# Side-chain changes in a minibinder against a Clostridiaceae metal-dependent transcriptional regulator

The binder covered a mostly helical surface of its target, a metal-dependent transcriptional regulator from Clostridiaceae. This surface combined a hydrophobic patch of aromatic and aliphatic side chains with charged lysine and aspartate residues. The binder, 64 residues long, lay against it with two helices.

Target sequence, possibly a single domain of the protein: MHNIVDSSENYLEAIYRIKLNQQCVRSIDVANFLDLSKASVSRAMKKLKDSKLIDINNDAFIELTEEGKKIATSIYEKHMFLRQFFIKIGVDEAVADKDACKVEHVISEESFEKMKKYFNP

Starting binder sequence: SRMSRRERRQIIAALQFLIRAVRRALREAERQHHGSGGSSEAEAEELAEIIRRLERIIRRLASQ

Here is the predicted structure of the unmutated complex.
């Protein structure tokens, strides 16, 4: 059941995006950002830590590892490009963000790089 | 908008490439639906809706 949206990628991107506006990120921040239960997020954070994609310090702050940040920034780049592209062609901002969220996880690196060649404002 | 004809053609080409990428994902979701049952149906429908939206945008851009 991981063919449109990879839940790991969603969590990593969320942590990265929250850190753009906050110095410290806790599981409750991620739950609020994604509109998910704290229990679901807590379990997902443990899984990401076990996979060495995040670290959780003694104050319960979440940090991306180098590998976690690599994944998060890749997905964030796709998100921002697709969002701007949709807005430029006339899609409403809220719909553009939603569509970007769905497409960013399914588009291959090859397709994304070729798309950027056709649309470079 | 003050989009030039060249800029419009570039955007249409990018949309066509994007639709191809999403359609590839749709076919993969449809294969998984064939094998697994129900959950891939919702995913396939979401991808199909995105494709239809992008195709409508192409038609509007091409008609200008």

At the start, binder helix 1 stretched from Glu7, paired with target Lys88, to Ala25, which rested on target Val106. Helix 2 met the target through binder Ile50, Arg53, Leu54 and Ile57.

Every structure and outcome here reflects a computer model's assessment of the interface, and none was measured at the bench. Each mutant was built from the best design so far and compared with it, and changes were carried forward only when the mutant came out ahead.

1. I57V left predicted affinity about the same. Binder Ile57, on helix 2, lay against target Ile89, and valine preserved that contact. Both side chains are hydrophobic and beta-branched, so the extra carbon of isoleucine apparently contributed little. The starting design remained the best design so far.

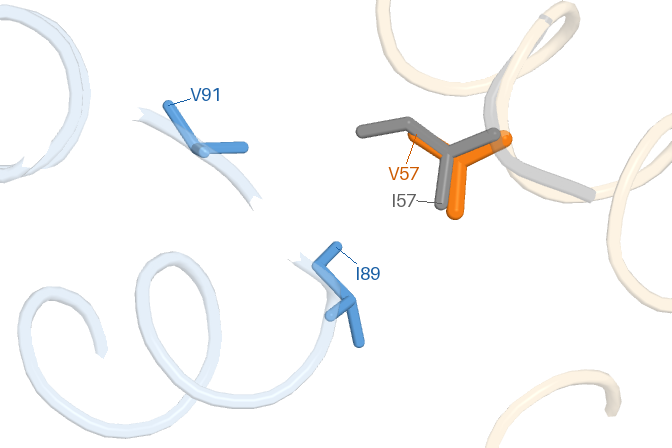
I57V beside target Ile89 and Val91, with the old side chain in gray, the new one in orange and target residues in blue. In every panel, a dashed line is a polar contact in that particular model; only those that persist from model to model count as bonds in the text.

2. F17I gave a better predicted binder. On helix 1, Phe17 had touched target Ser111 and Lys114; isoleucine kept both and also reached target Met115 and Tyr118. Elsewhere, binder Gln10 gained contact with target Tyr118, while binder Arg53 lost target Val95. The compact, branched side chain may have let the helix settle more snugly than a rigid ring allowed. F17I was carried forward.

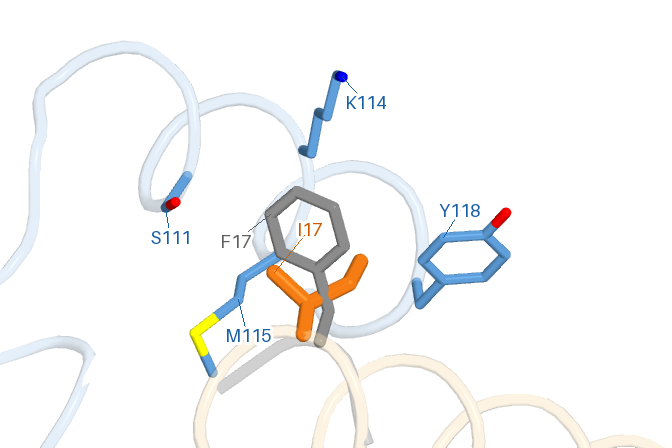
F17I with target Ser111, Lys114, Met115 and Tyr118.

3. I50A caused a large predicted loss. Binder Ile50, on helix 2, had rested against target Asp99, Lys102 and Val103, but with alanine the model could not place the binder reliably. A methyl group was probably too small to cover the valine and the hydrocarbon portions of its charged neighbors.

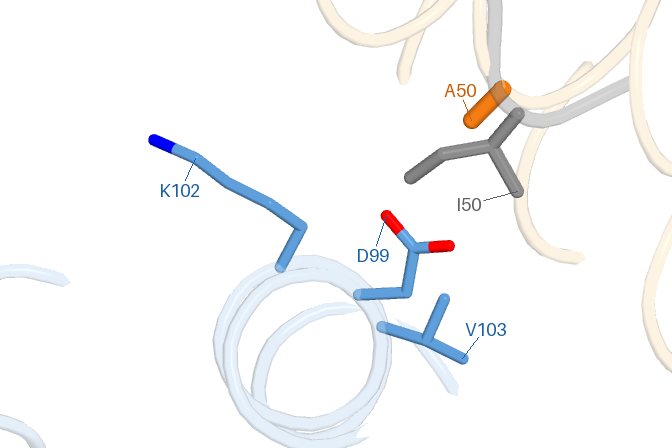
I50A near target Asp99, Lys102 and Val103.

4. V22A/R53L underperformed badly in silico. Binder Val22, on helix 1, had contacted target Val103, and binder Arg53, on helix 2, had formed a salt bridge with target Asp99. No dependable binding arrangement emerged for the mutant. Alanine offers less hydrophobic surface and leucine cannot pair with a carboxylate, so either change, or both, could have been responsible.

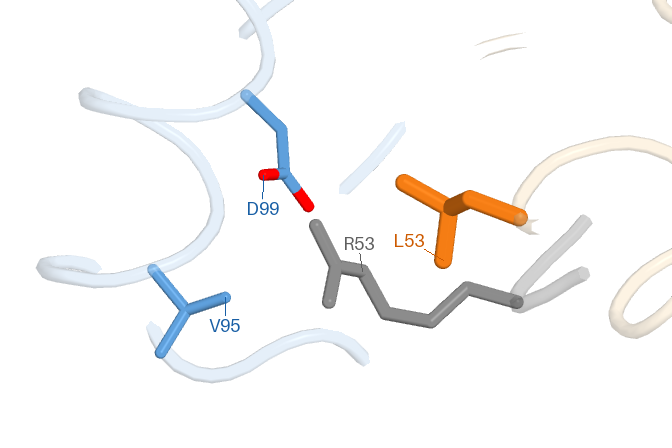
The R53L change of V22A/R53L, with target Val95 and Asp99.

5. With L15Y, predicted affinity decreased sharply. Leu15, on binder helix 1, had nestled against target Phe85 and Ile89, and the tyrosine mutant's position on the target was uncertain. A larger ring tipped with a hydroxyl group plausibly suited neither the space nor the nonpolar character of this spot.

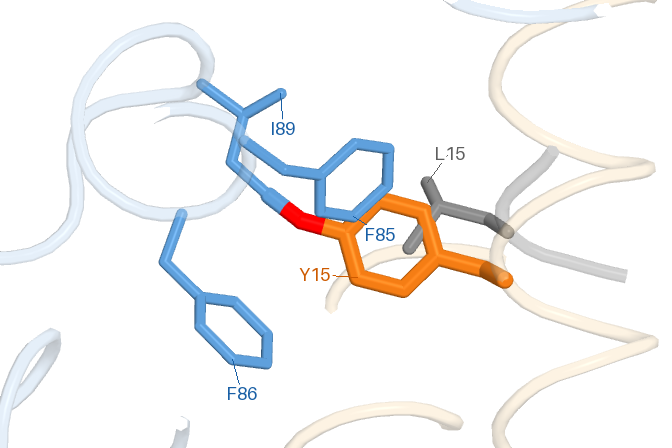
L15Y alongside target Phe85, Phe86 and Ile89.

6. A14L made a poorer predicted binder. Ala14, on binder helix 1, had touched target Phe85, and leucine extended to target Met115, Tyr118 and Phe119 as well. However, binder Gln10 lost target Tyr118, and binder Ile17 lost target Ser111 and Lys114. The added bulk may have propped the helix away from the surface, gaining contacts at its neighbors' expense.

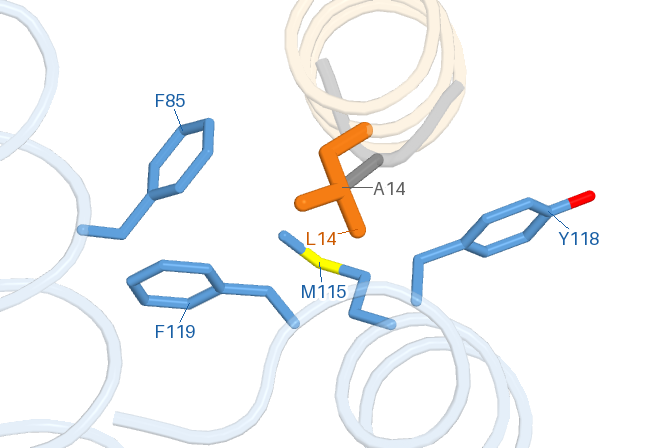
A14L among target Phe85, Met115, Tyr118 and Phe119.

7. R24I/E43D brought a large predicted loss. Binder Arg24, on helix 1, had hydrogen-bonded to target Ser111, and binder Glu43, on helix 2, had leaned on target Ile4. The mutant yielded no trustworthy model of the complex. An isoleucine side chain cannot make that hydrogen bond, and aspartate has less reach than glutamate, but the two effects could not be separated.

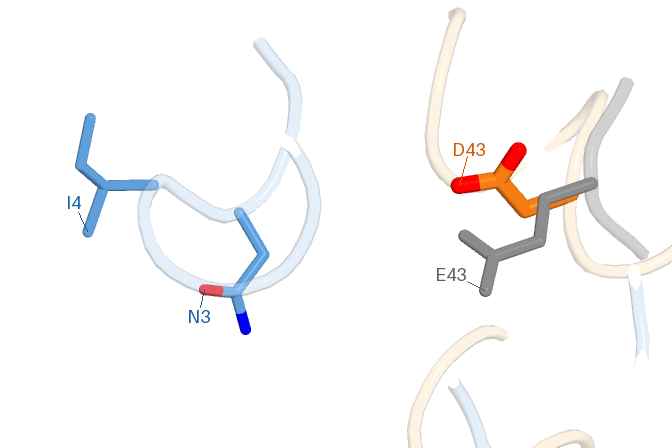
The E43D change of R24I/E43D, with target Asn3 and Ile4.

8. I50R produced a far poorer predicted binder. Where binder Ile50 had fitted against target Asp99, Lys102 and Val103, arginine left the binding mode unresolved. Arginine could in principle pair with the aspartate, but it also brings positive charge near the lysine and the nonpolar valine. Together with I50A, this suggested a need for hydrophobic bulk.

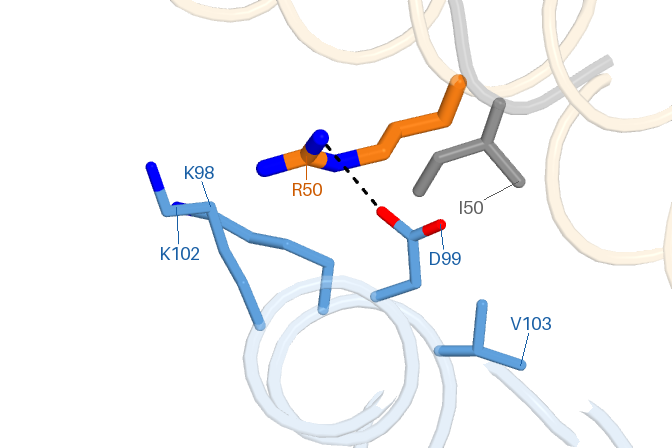
I50R with target Lys98, Asp99, Lys102 and Val103.

9. L47F increased predicted affinity greatly. Leu47, on binder helix 2, had made no consistent contact with the target, whereas phenylalanine reached target Lys102 and Val106. Binder Arg53 also picked up target Val91. The ring probably bridged a gap that leucine could not, covering the valine and the hydrocarbon stem of the lysine. The best design so far now carried F17I/L47F.

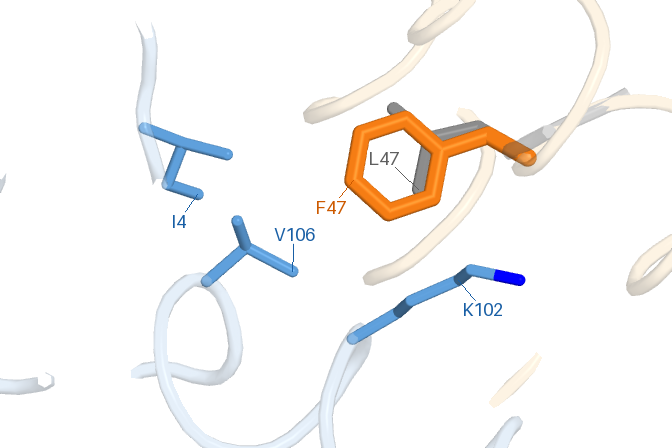
L47F near target Ile4, Lys102 and Val106.

10. I11F underperformed by a wide margin in silico. In the best design so far, Ile11 on helix 1 touched target Phe85 and Phe119. Phenylalanine added target Lys88 and Ile89, but the salt bridge from binder Glu7 to that lysine disappeared, as did the contact of binder Leu18 with target Phe85. The ring may have crowded an already well-fitted region.

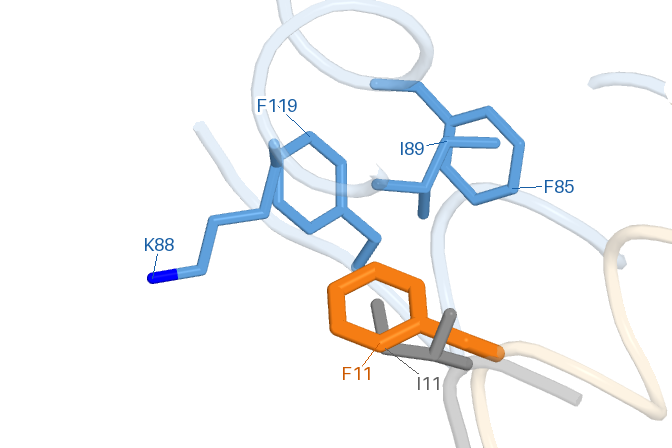
I11F with target Phe85, Lys88, Ile89 and Phe119.

11. For E7F, the predicted loss was large. Phenylalanine, early in binder helix 1, still touched target Lys88 but could not reproduce the glutamate's salt bridge. Binder Ala21 gained target Ile107, while binder Leu18, Phe47 and Arg53 lost target Phe85, Lys102 and Val91, respectively. Such widespread shifts suggested that the charge pair had helped position the whole binder.

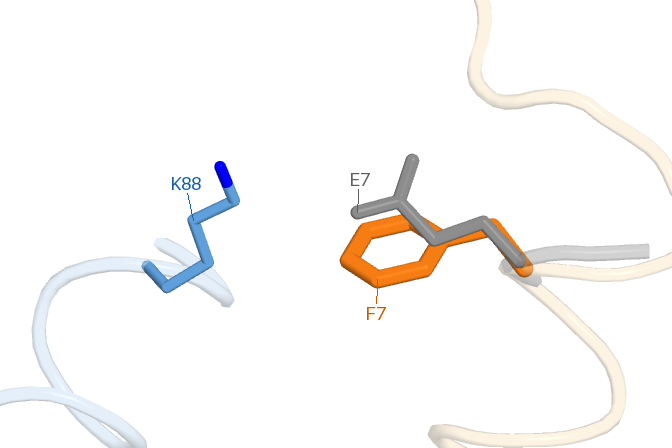
E7F next to target Lys88.

12. A21F was a much poorer predicted binder. Ala21, on binder helix 1, had only grazed target Ile107 and Ser111; phenylalanine engaged both, along with target Val106 and Ser108. Binder Glu43 also formed a salt bridge with target Lys102. Yet binder Ala14 parted from target Phe85, and binder Ile17 from target Ser111 and Lys114. As with A14L, a larger side chain seemed to act as a wedge under helix 1.

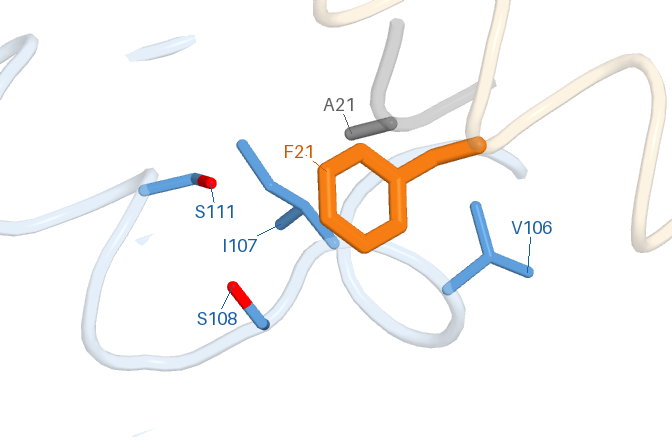
A21F among target Val106, Ile107, Ser108 and Ser111.

13. Q32A/I57L decreased predicted affinity steeply. Binder position 32, on helix 1, had no persistent target contact before or after, while position 57 exchanged target Ile89 for Val91. Binder Ala21 gained target Ile107, but binder Leu18, Phe47 and Ile50 lost target Phe85, Lys102 and Asp99, respectively. Leucine's different branching may have shifted the helices, although a contribution from Q32A could not be excluded.

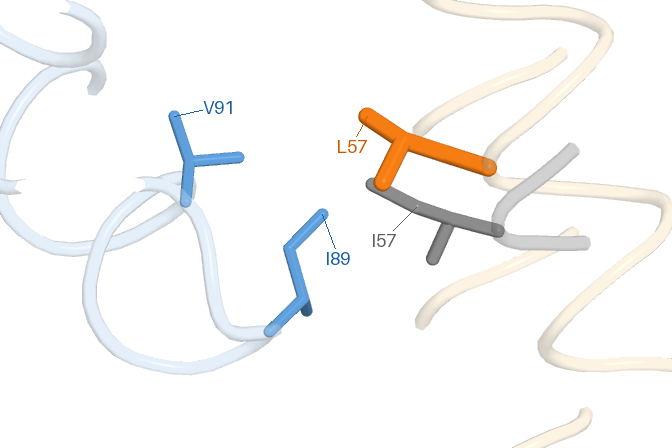
The I57L change of Q32A/I57L, with target Ile89 and Val91.

14. A14I/R23Q underperformed in silico. Like leucine earlier, isoleucine at binder position 14 kept target Phe85 and added Met115, Tyr118 and Phe119. Binder position 23, also on helix 1, made no lasting contact in either form. Binder Leu18 gained target Leu82 and Ile107, whereas binder Ile17 lost target Tyr118 and binder Arg53 lost target Val91. The result was consistent with limited room at position 14, though R23Q was never tested alone.

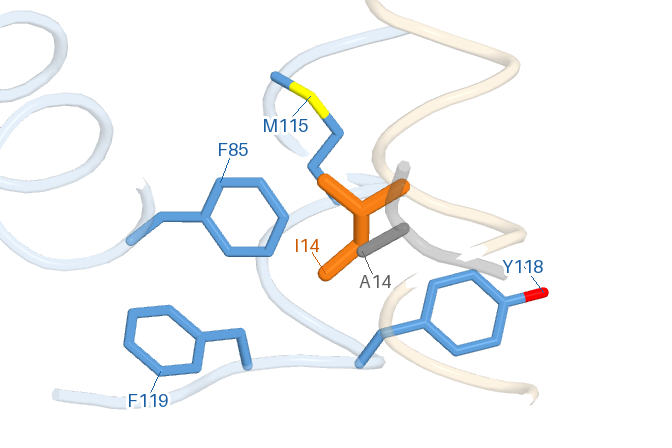
The A14I change of A14I/R23Q, with target Phe85, Met115, Tyr118 and Phe119.

15. I50E led to a severe predicted loss. Binder Ile50 had covered target Asp99, Lys102 and Val103, and with glutamate the model found no convincing placement. Any attraction to the lysine was presumably outweighed by repulsion from the aspartate or the cost of burying a charge. Small, positive and negative replacements had now all fared far worse, pointing to hydrophobic packing as this position's role.

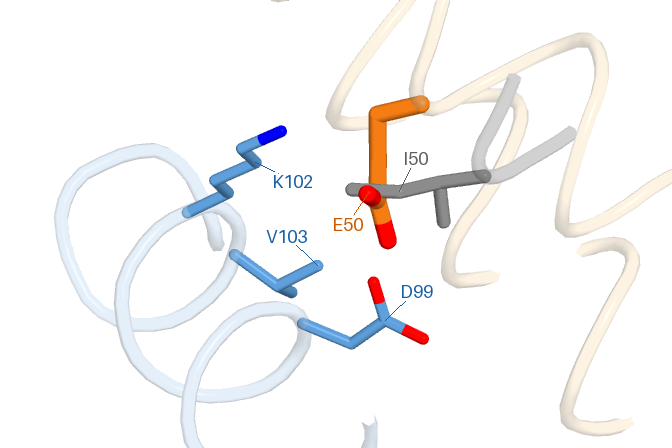
I50E beside target Asp99, Lys102 and Val103.

16. Q10E/A42Y outperformed the best design so far in silico. Glu10, on binder helix 1, lay against target Tyr118 just as glutamine had, and binder position 42, on helix 2, lacked a stable target contact as either alanine or tyrosine. The contacts did not explain the gain, and neither change could be credited alone. Both were carried forward.

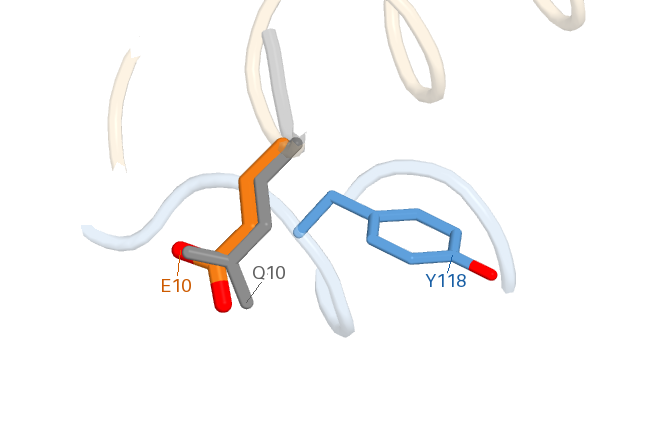
The Q10E change of Q10E/A42Y, with target Tyr118.

17. I11F, made this time in the design carrying Q10E/A42Y, gave a far poorer predicted binder. Phenylalanine again added target Lys88 and Ile89 to the isoleucine's contacts with target Phe85 and Phe119, but now nothing was lost elsewhere. The broken salt bridge in mutant 10 therefore could not explain both results. An awkward fit of the ring remained plausible, though the contacts did not establish it.

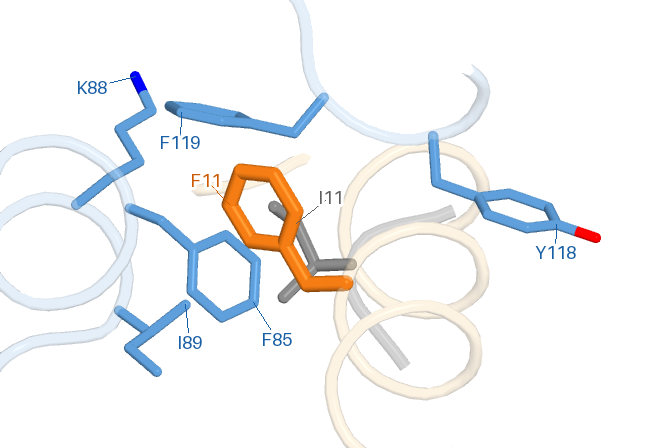
I11F among target Phe85, Lys88, Ile89, Tyr118 and Phe119.

The best design overall was mutant 16, carrying Q10E/F17I/A42Y/L47F. It was a far better predicted binder than the starting design, and its interface was modelled with confidence. That interface also included a salt bridge from binder Glu46 to target Lys102 and a hydrogen bond from binder Arg60 to the backbone of target Ile89.

Final binder sequence: SRMSRRERREIIAALQILIRAVRRALREAERQHHGSGGSSEYEAEEFAEIIRRLERIIRRLASQ

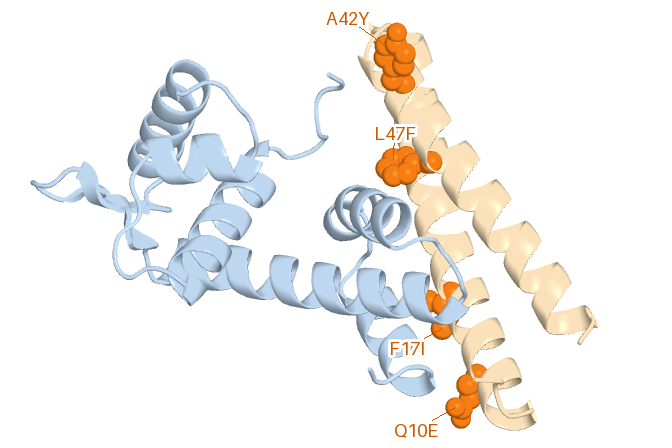
The whole final complex, with the target in pale blue, the binder in pale orange and the Q10E/F17I/A42Y/L47F side chains as orange spheres.

Against this target, the predictions favored a hydrophobic face with closely matched side-chain sizes. On binder helix 1, that meant aliphatic Ile11, Leu15 and Leu18 around target Phe85, isoleucine over phenylalanine at position 17 beside target Met115 and Tyr118, and small alanines at positions 14 and 21. On helix 2, it meant an aromatic Phe47 reaching target Lys102 and Val106, a hydrophobic Ile50 over target Val103, and isoleucine or valine at position 57 against target Ile89. Binder Leu54 covered target Phe86, although it, like Leu18, was never varied.

The favored design also kept binder Glu7 opposite target Lys88 and binder Arg53 opposite target Asp99, though the arginine was changed only as part of a pair. The predictions argued against alanine or a charge at binder position 50, aromatic rings at 7, 11 and 15, and extra bulk at 14 and 21. A larger side chain helped where it appeared to fill a gap, as at position 47, but touching more of the target did not by itself raise predicted affinity.